Engineer: The target is a GIY-YIG domain-containing protein from the Patescibacteria group, possibly just one domain of it: MKFYYVYLLYNPKKNFIYIGYSENLKQRVQEHDKGKVKSTKFYTPLKLIFYEAYPTRSDAQRREKYLKSNKGRTTLMTMMKDFFEKG

The starting design is a 90-residue minibinder: MKTREERIEEIAEEFVGEFYARVGADEDMSDEEVKELMEELRRAGRRALRSGSSSDFSDARRVLKKLKKAEEAIEVVKELLRDAIRKLRQ

Computed backbone of the complex, before any changes:
């Protein structure tokens, strides 16, 4: 079964959280690390701190869109409360 | 403890990061163009936080209009500036 990923990258020094979508998570994370993604190039280094896997592309993309919204950002802070509090 | 100016700088930097996390940059932008947009957004954030108004970001708007998703980007900036002002009041 193929999975579709929604993931979070984090730079604690810049307090930067990036939400992304990918069908090949490992390759996509490497692209971010190498500075190949314009949206995150100036926020490196980035750490993969969370991901979700969905069996359909549309469910993953819907989730990505939600997590990018204001309500979704509040959800992220609650989901990973202990991680963000410990830094 | 953090001063108000330190909080303004932090919230302005967070605003710029949220823009890039949510809207991003066009992949055909040069590094210099991305840096210019970051600085214009940073300046807009500081202005909004100091004034308490999210409606005046004309310099940033000029650069935002060059993006492929210009209208979406402008609406997101409006929303994020309002959020930044609210965060400063906390």
């Amino acid at each position: 079964m193929k999975f579709y990923y929604v993931y979070l990258l984090y730079n604690p020094k810049k307090n930067f959280i990036y939400i992304g979508y990918s069908e090949n998570l490992k390759q996509r994370v490497q692209e971010h690390d190498k500075g190949k993604v314009k949206s995150t190039k100036f926020y490196t280094p980035l750490k993969l701190i969370f991901y979700e896997a969905y069996p359909t592309r549309s469910d993953a993309q819907r989730r990505e869109k939600y997590l990018k919204s204001n309500k979704g950002r509040t959800t992220l802070m609650t989901m990973m409360k202990d991680f963000f509090e410990k830094g | 403890m953090k001063t108000r100016e330190e909080r303004i700088e932090e919230i302005a930097e967070e605003f710029v990061g949220e823009f890039y996390a949510r809207v991003g940059a066009d992949e055909d932008m040069s590094d210099e163009e991305v840096k210019e947009l970051m600085e214009e957004l940073r300046r807009a954030g500081r202005r909004a936080l100091r004034s308490g108004s999210s409606s005046d970001f004309s310099d940033a708007r000029r650069v935002l209009k060059k993006l492929k998703k210009a209208e979406e980007a402008i609406e997101v900036v409006k929303e994020l500036l309002r959020d930044a002002i609210r965060k400063l009041r906390q």

Where does it sit?

Analyst: On a target loop bearing K38, S39, K41, F42 and Y43, and on the target's helical residues K68 and N70, with strand residues nearby. Every structure and binding outcome here is a computational prediction rather than a measurement.

Engineer: Does A25→P, in the binder's loop, gain or lose affinity against the start?

Analyst: It loses predicted affinity. Proline still rests against target K38, but alanine's backbone hydrogen bond to target S39 disappears, plausibly because proline has no amide hydrogen. Binder D31 also loses its salt bridge to K38.

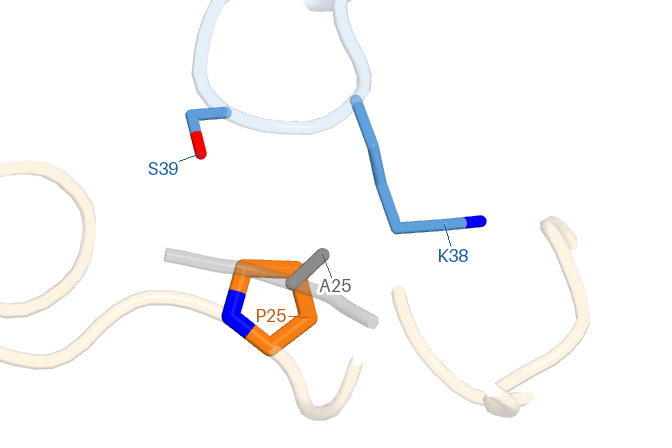
A25→P beside target K38 and S39, with the old side chain gray, the new one orange and target residues blue. Here and below, any dashes link polar atoms that lie close in one sampled model; the description keeps to bonds found in a majority of the models.

Engineer: If M38→I in helix 2 were the only difference, would binding remain the same?

Analyst: No, it is predicted to decrease. The binder's methionine lies against target F42 and Y43. Isoleucine, shorter and branched, may fit those rings poorly, but this design has no reliable pose to inspect.

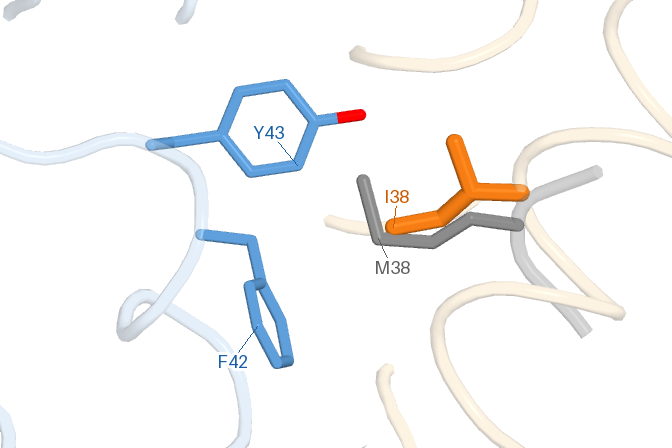
M38→I beside target F42 and Y43.

Engineer: Is the loop mutation E27→L a gain, a loss or neutral?

Analyst: A predicted loss. Glutamate packs against target K38 and hydrogen-bonds to its backbone, whereas leucine bonds to K38 only through its own backbone. The pose shifts, and although binder Y20 gains contacts, binder R22 lets go of target K68 and N70.

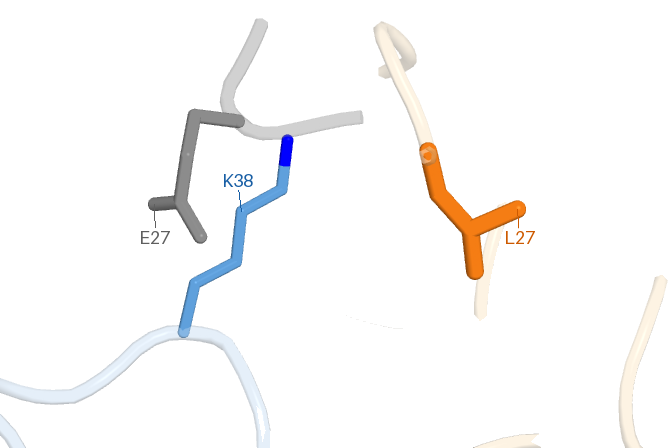
E27→L beside target K38, with the old binder laid onto the new pose.

Engineer: Does A25→E gain or lose affinity?

Analyst: It loses a great deal in the prediction. Alanine fits against target K38 and S39, where a long, charged side chain may lack room. That is an inference, since the design cannot be placed confidently.

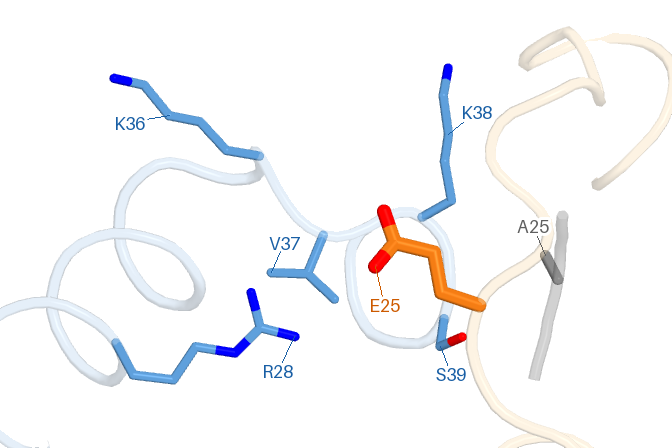
A25→E laid onto the earlier pose, near target V37, K38 and S39.

Engineer: With only V34→F in helix 2, would binding stay the same?

Analyst: No, predicted binding falls sharply. Valine sits against target F42, and a bulky ring may crowd that spot, though no dependable pose emerges to show it.

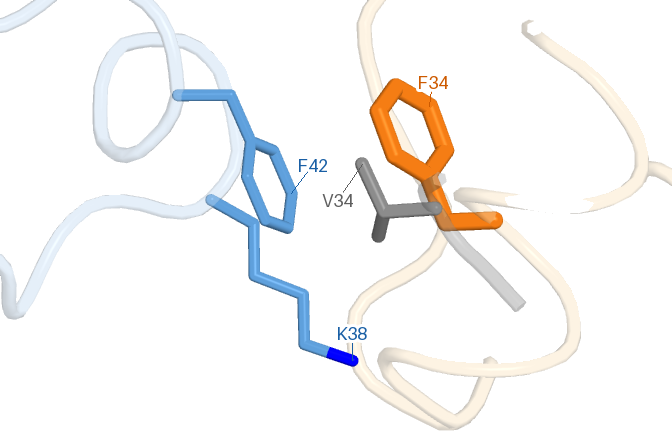
V34→F beside target K38 and F42.

Engineer: How would you label A25→G?

Analyst: A computed loss, with an uncertain pose. Glycine removes the methyl group of the alanine that meets target K38, and may loosen the binder's loop.

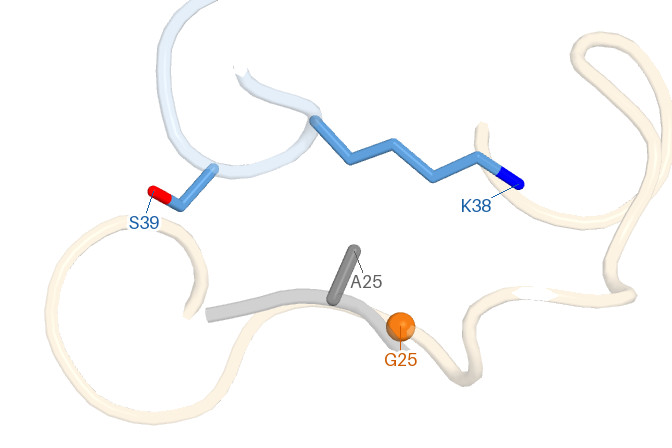
A25→G beside target K38 and S39.

Engineer: Does M29→L, further along that loop, gain or lose affinity?

Analyst: It loses modelled affinity. Methionine bonds to target K38 through its backbone, which leucine could also do. With no trustworthy new pose, the contacts don't explain the result.

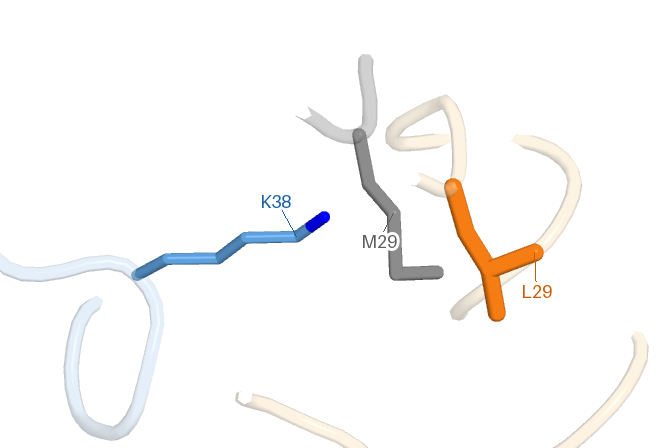
M29→L beside target K38.

Engineer: Would M29→Y leave binding unchanged?

Analyst: No, it is expected to drop steeply. A rigid ring might disturb the loop shape behind the backbone bond to target K38, but the new placement is unresolved.

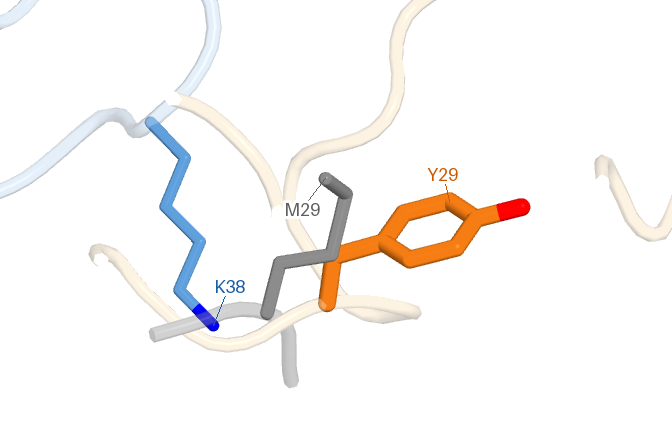
M29→Y beside target K38.

Engineer: Gain, loss or neutral for M38→L?

Analyst: A predicted loss. Methionine reaches both target F42 and Y43, while leucine only grazes F42, and binder A25 loses its hold on the target loop. Since isoleucine also falls short, methionine's unbranched reach probably matters.

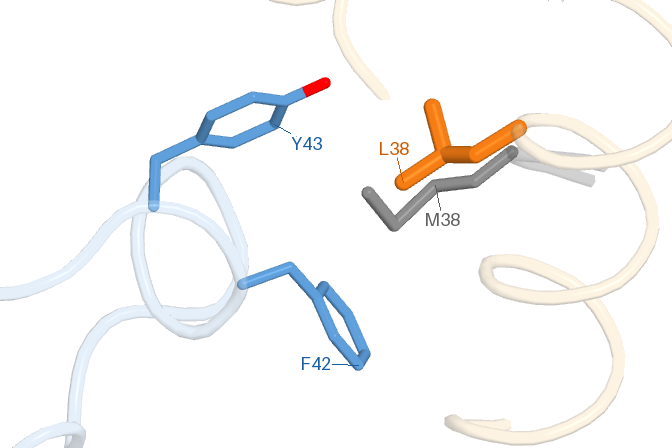
M38→L beside target F42 and Y43.

Engineer: Does E14→D in helix 1 gain or lose affinity, still against the start?

Analyst: It gains predicted affinity and becomes the working design. Glutamate scarcely meets target N15, on a strand, whereas aspartate hydrogen-bonds to it. The shorter side chain seems to position the same charge better.

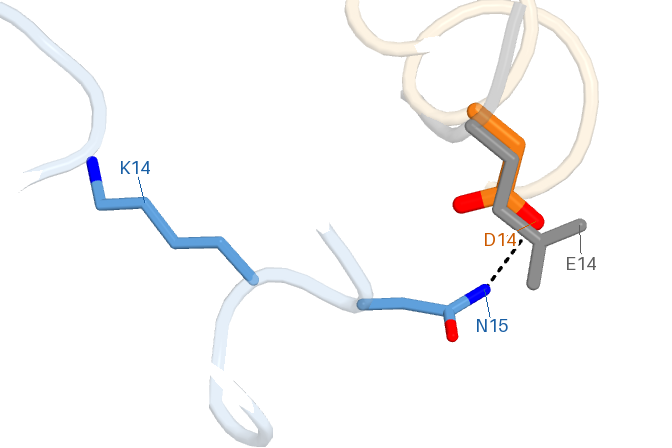
E14→D beside target K14 and N15.

Engineer: If E79→I in helix 4 were the only difference from that working design, would binding remain the same?

Analyst: Yes, about the same in the prediction. Glutamate packs against target N70 and hydrogen-bonds to it, while isoleucine hardly touches it. That bond looks dispensable, perhaps because binder R22 and D83 also engage N70. The working design keeps E79.

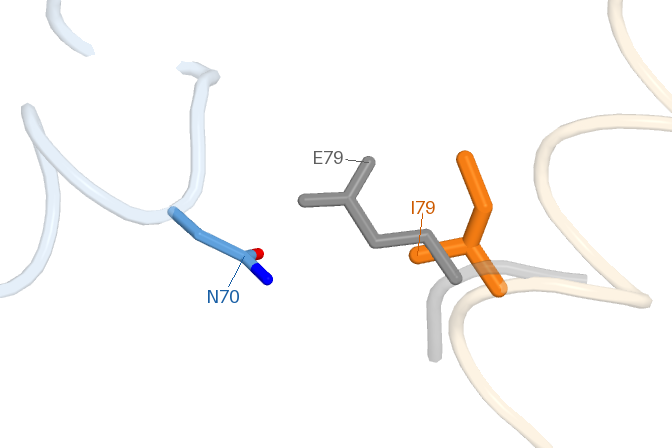
E79→I beside target N70.

Engineer: What label does Y20→L in helix 1 get?

Analyst: A predicted gain, and it is carried forward with D14. Tyrosine lies against target S39 and Y43, and leucine keeps only Y43. A nonpolar side chain suits that ring, but the contacts alone don't explain the improvement.

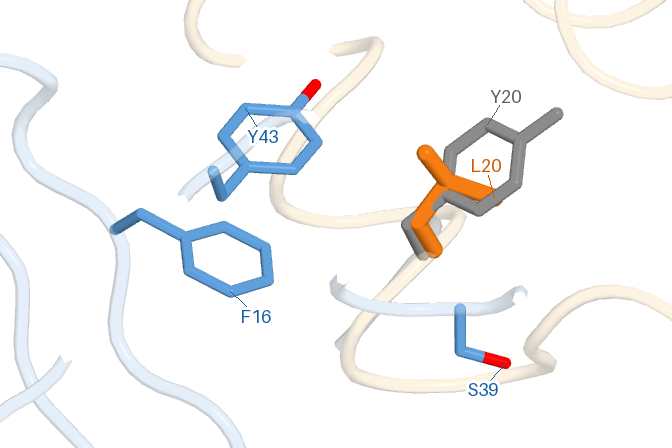
Y20→L beside target F16, S39 and Y43.

Engineer: Does E27→F gain or lose affinity?

Analyst: It is predicted to lose heavily. Phenylalanine still leans on target K38, but its ring cannot supply glutamate's hydrogen bond to that backbone. Binder A25 also loses target K38 and S39. Together with the leucine result, this suggests a polar side chain helps hold the two loops together.

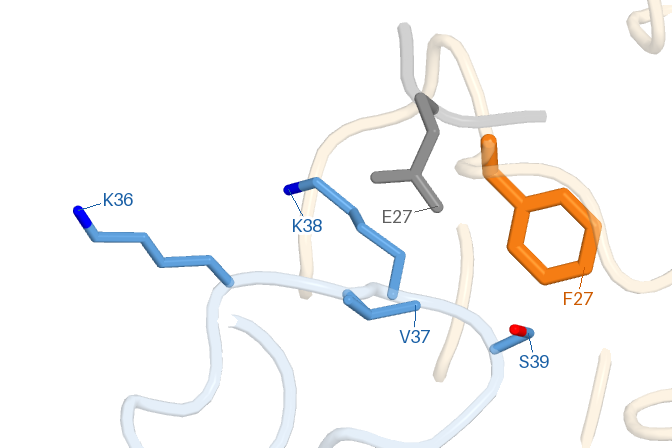
E27→F beside target K36, V37, K38 and S39.

Engineer: Would binding hold steady with R22→Q in helix 1?

Analyst: Yes, modelled binding is about level. Glutamine gives up arginine's bond to the target K68 backbone, but still packs against K68 and bonds to target N70. The positive charge therefore seems unnecessary here. The working design retains R22.

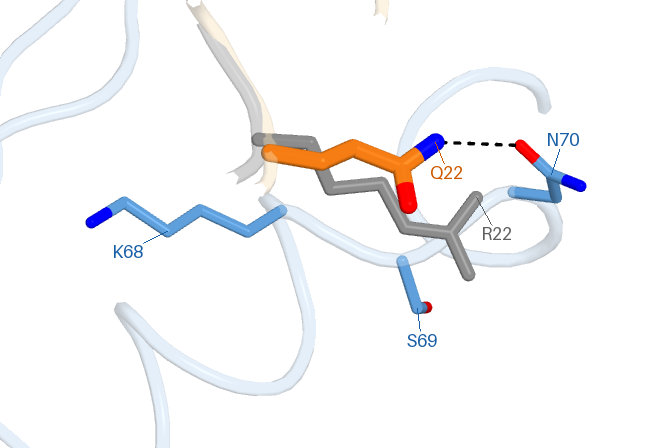
R22→Q beside target K68, S69 and N70.

Engineer: Is L20→F a gain, a loss or neutral?

Analyst: Neutral, as computed, so L20 stays. Phenylalanine keeps target Y43 and adds target S39, while binder V34 loses a contact with target K38. Those changes may offset each other.

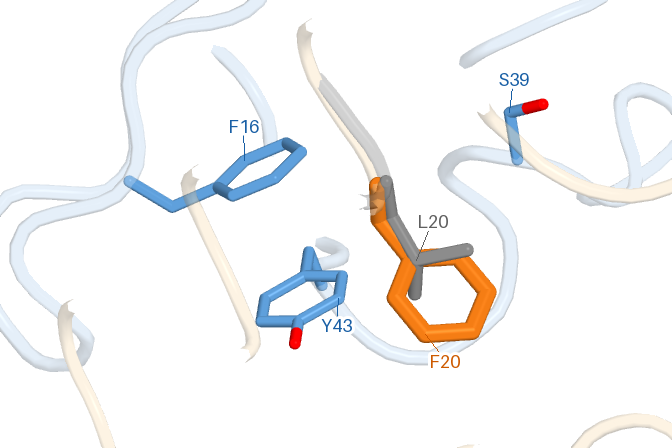
L20→F beside target F16, S39 and Y43.

Engineer: Does A21→N in helix 1 gain or lose affinity?

Analyst: It gains predicted affinity and joins the working design. Alanine touches only target Y18. Asparagine packs against target I17 and Y18, hydrogen-bonds to the backbone of target I19, and bonds to target K68 through its own backbone. An amide can pair with a strand's free backbone groups, which probably helps here.

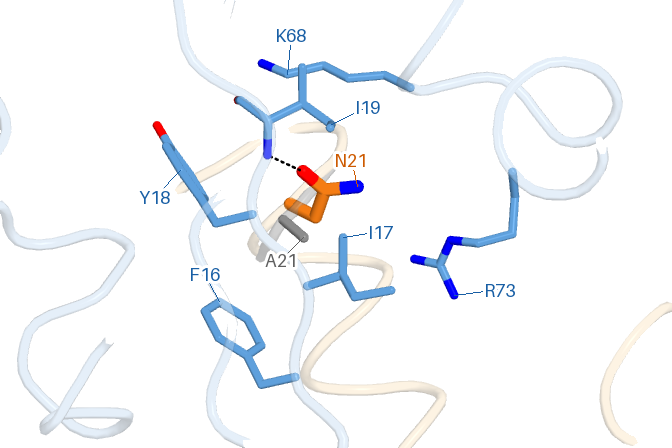
A21→N beside target I17, Y18, I19 and K68.

Engineer: With D83→E in helix 4 as the only change, would binding remain the same?

Analyst: Yes, it is expected to stay about the same. Both acids hydrogen-bond to target N70, so the extra length appears to be tolerated. D83 is kept.

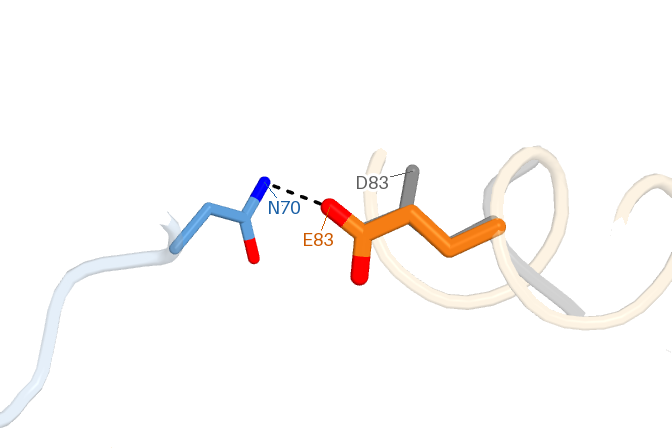
D83→E beside target N70.

Engineer: How would you classify R22→N?

Analyst: As a predicted loss. Arginine bonds to target N70 and the K68 backbone, while asparagine merely brushes K68. Binder N21 also loses target I17, and binder E79 its bond to N70. Given that glutamine is tolerated in an earlier design, asparagine is probably too short.

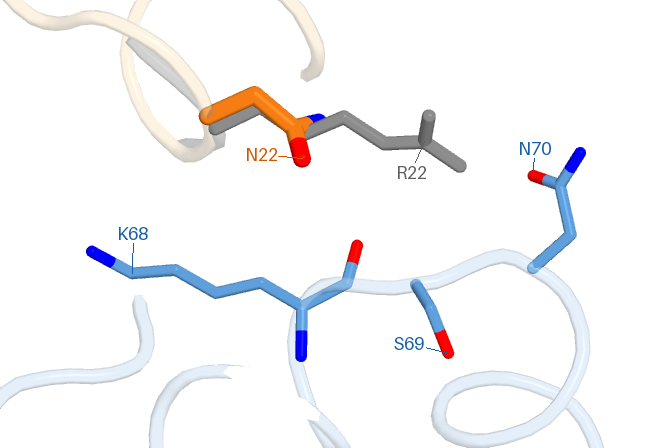
R22→N beside target K68, S69 and N70.

Engineer: Does N21→P gain or lose affinity?

Analyst: It loses predicted affinity by a wide margin. Proline meets target F16 and Y18 and keeps the backbone bond to target K68, but gives up I17 and I19 on the strand. Hydrogen bonds from binder D14 to target N15 and from binder G17 to target Y43 also vanish, perhaps because proline distorts helix 1.

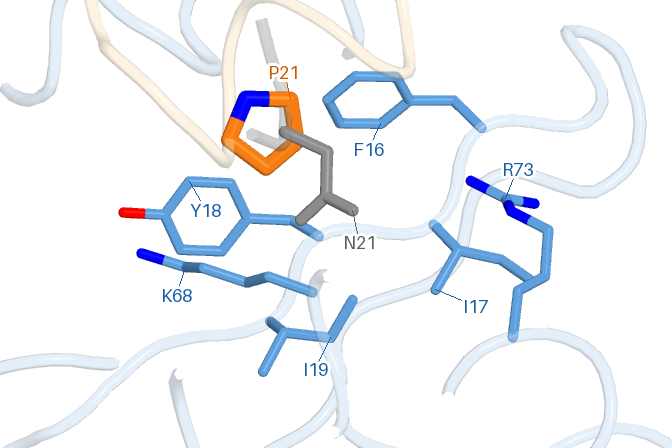
N21→P beside target F16, I17, Y18, I19 and K68.

Engineer: Which design comes out best overall?

Analyst: E14→D + Y20→L + A21→N, which has a confidently modelled interface and is predicted to bind far better than the start: MKTREERIEEIAEDFVGEFLNRVGADEDMSDEEVKELMEELRRAGRRALRSGSSSDFSDARRVLKKLKKAEEAIEVVKELLRDAIRKLRQ

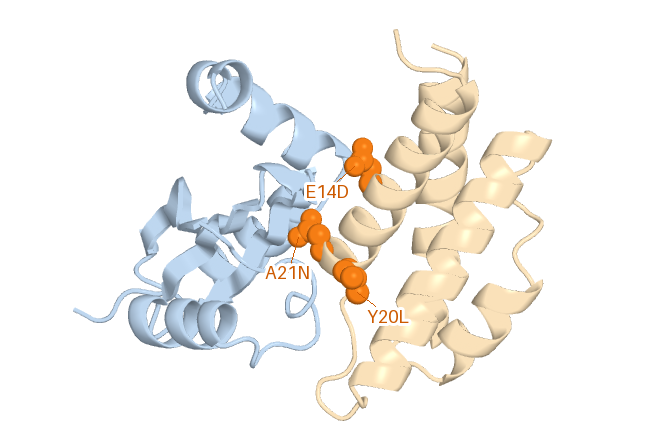
The final complex, with the target pale blue, the binder pale orange and the side chains from E14→D + Y20→L + A21→N as orange spheres.

Engineer: What does this target want from a binder?

Analyst: On helix 1, the predictions favor short polar side chains facing the target's strand: D14 for target N15, and N21 for the target I19 backbone. They prefer leucine or phenylalanine at binder position 20, against target Y43. Position 22 does best with a long polar residue, arginine or glutamine, reaching target K68 and N70.

Around the target loop, they favor keeping binder A25, E27 and M29, whose hydrogen bonds involve the backbone, and binder V34 and M38 against the target's aromatic patch. Binder D31 forms salt bridges with target K38 and K41, though no mutation tests it. Helix 4 looks more forgiving, accepting isoleucine at 79 or glutamate at 83.

In the binder, the predictions argue against proline at 21 or 25, glycine or glutamate at 25, and asparagine at 22. They also disfavor leucine at 27 or 29, branched side chains at 38, and especially aromatic rings at 27, 29 and 34.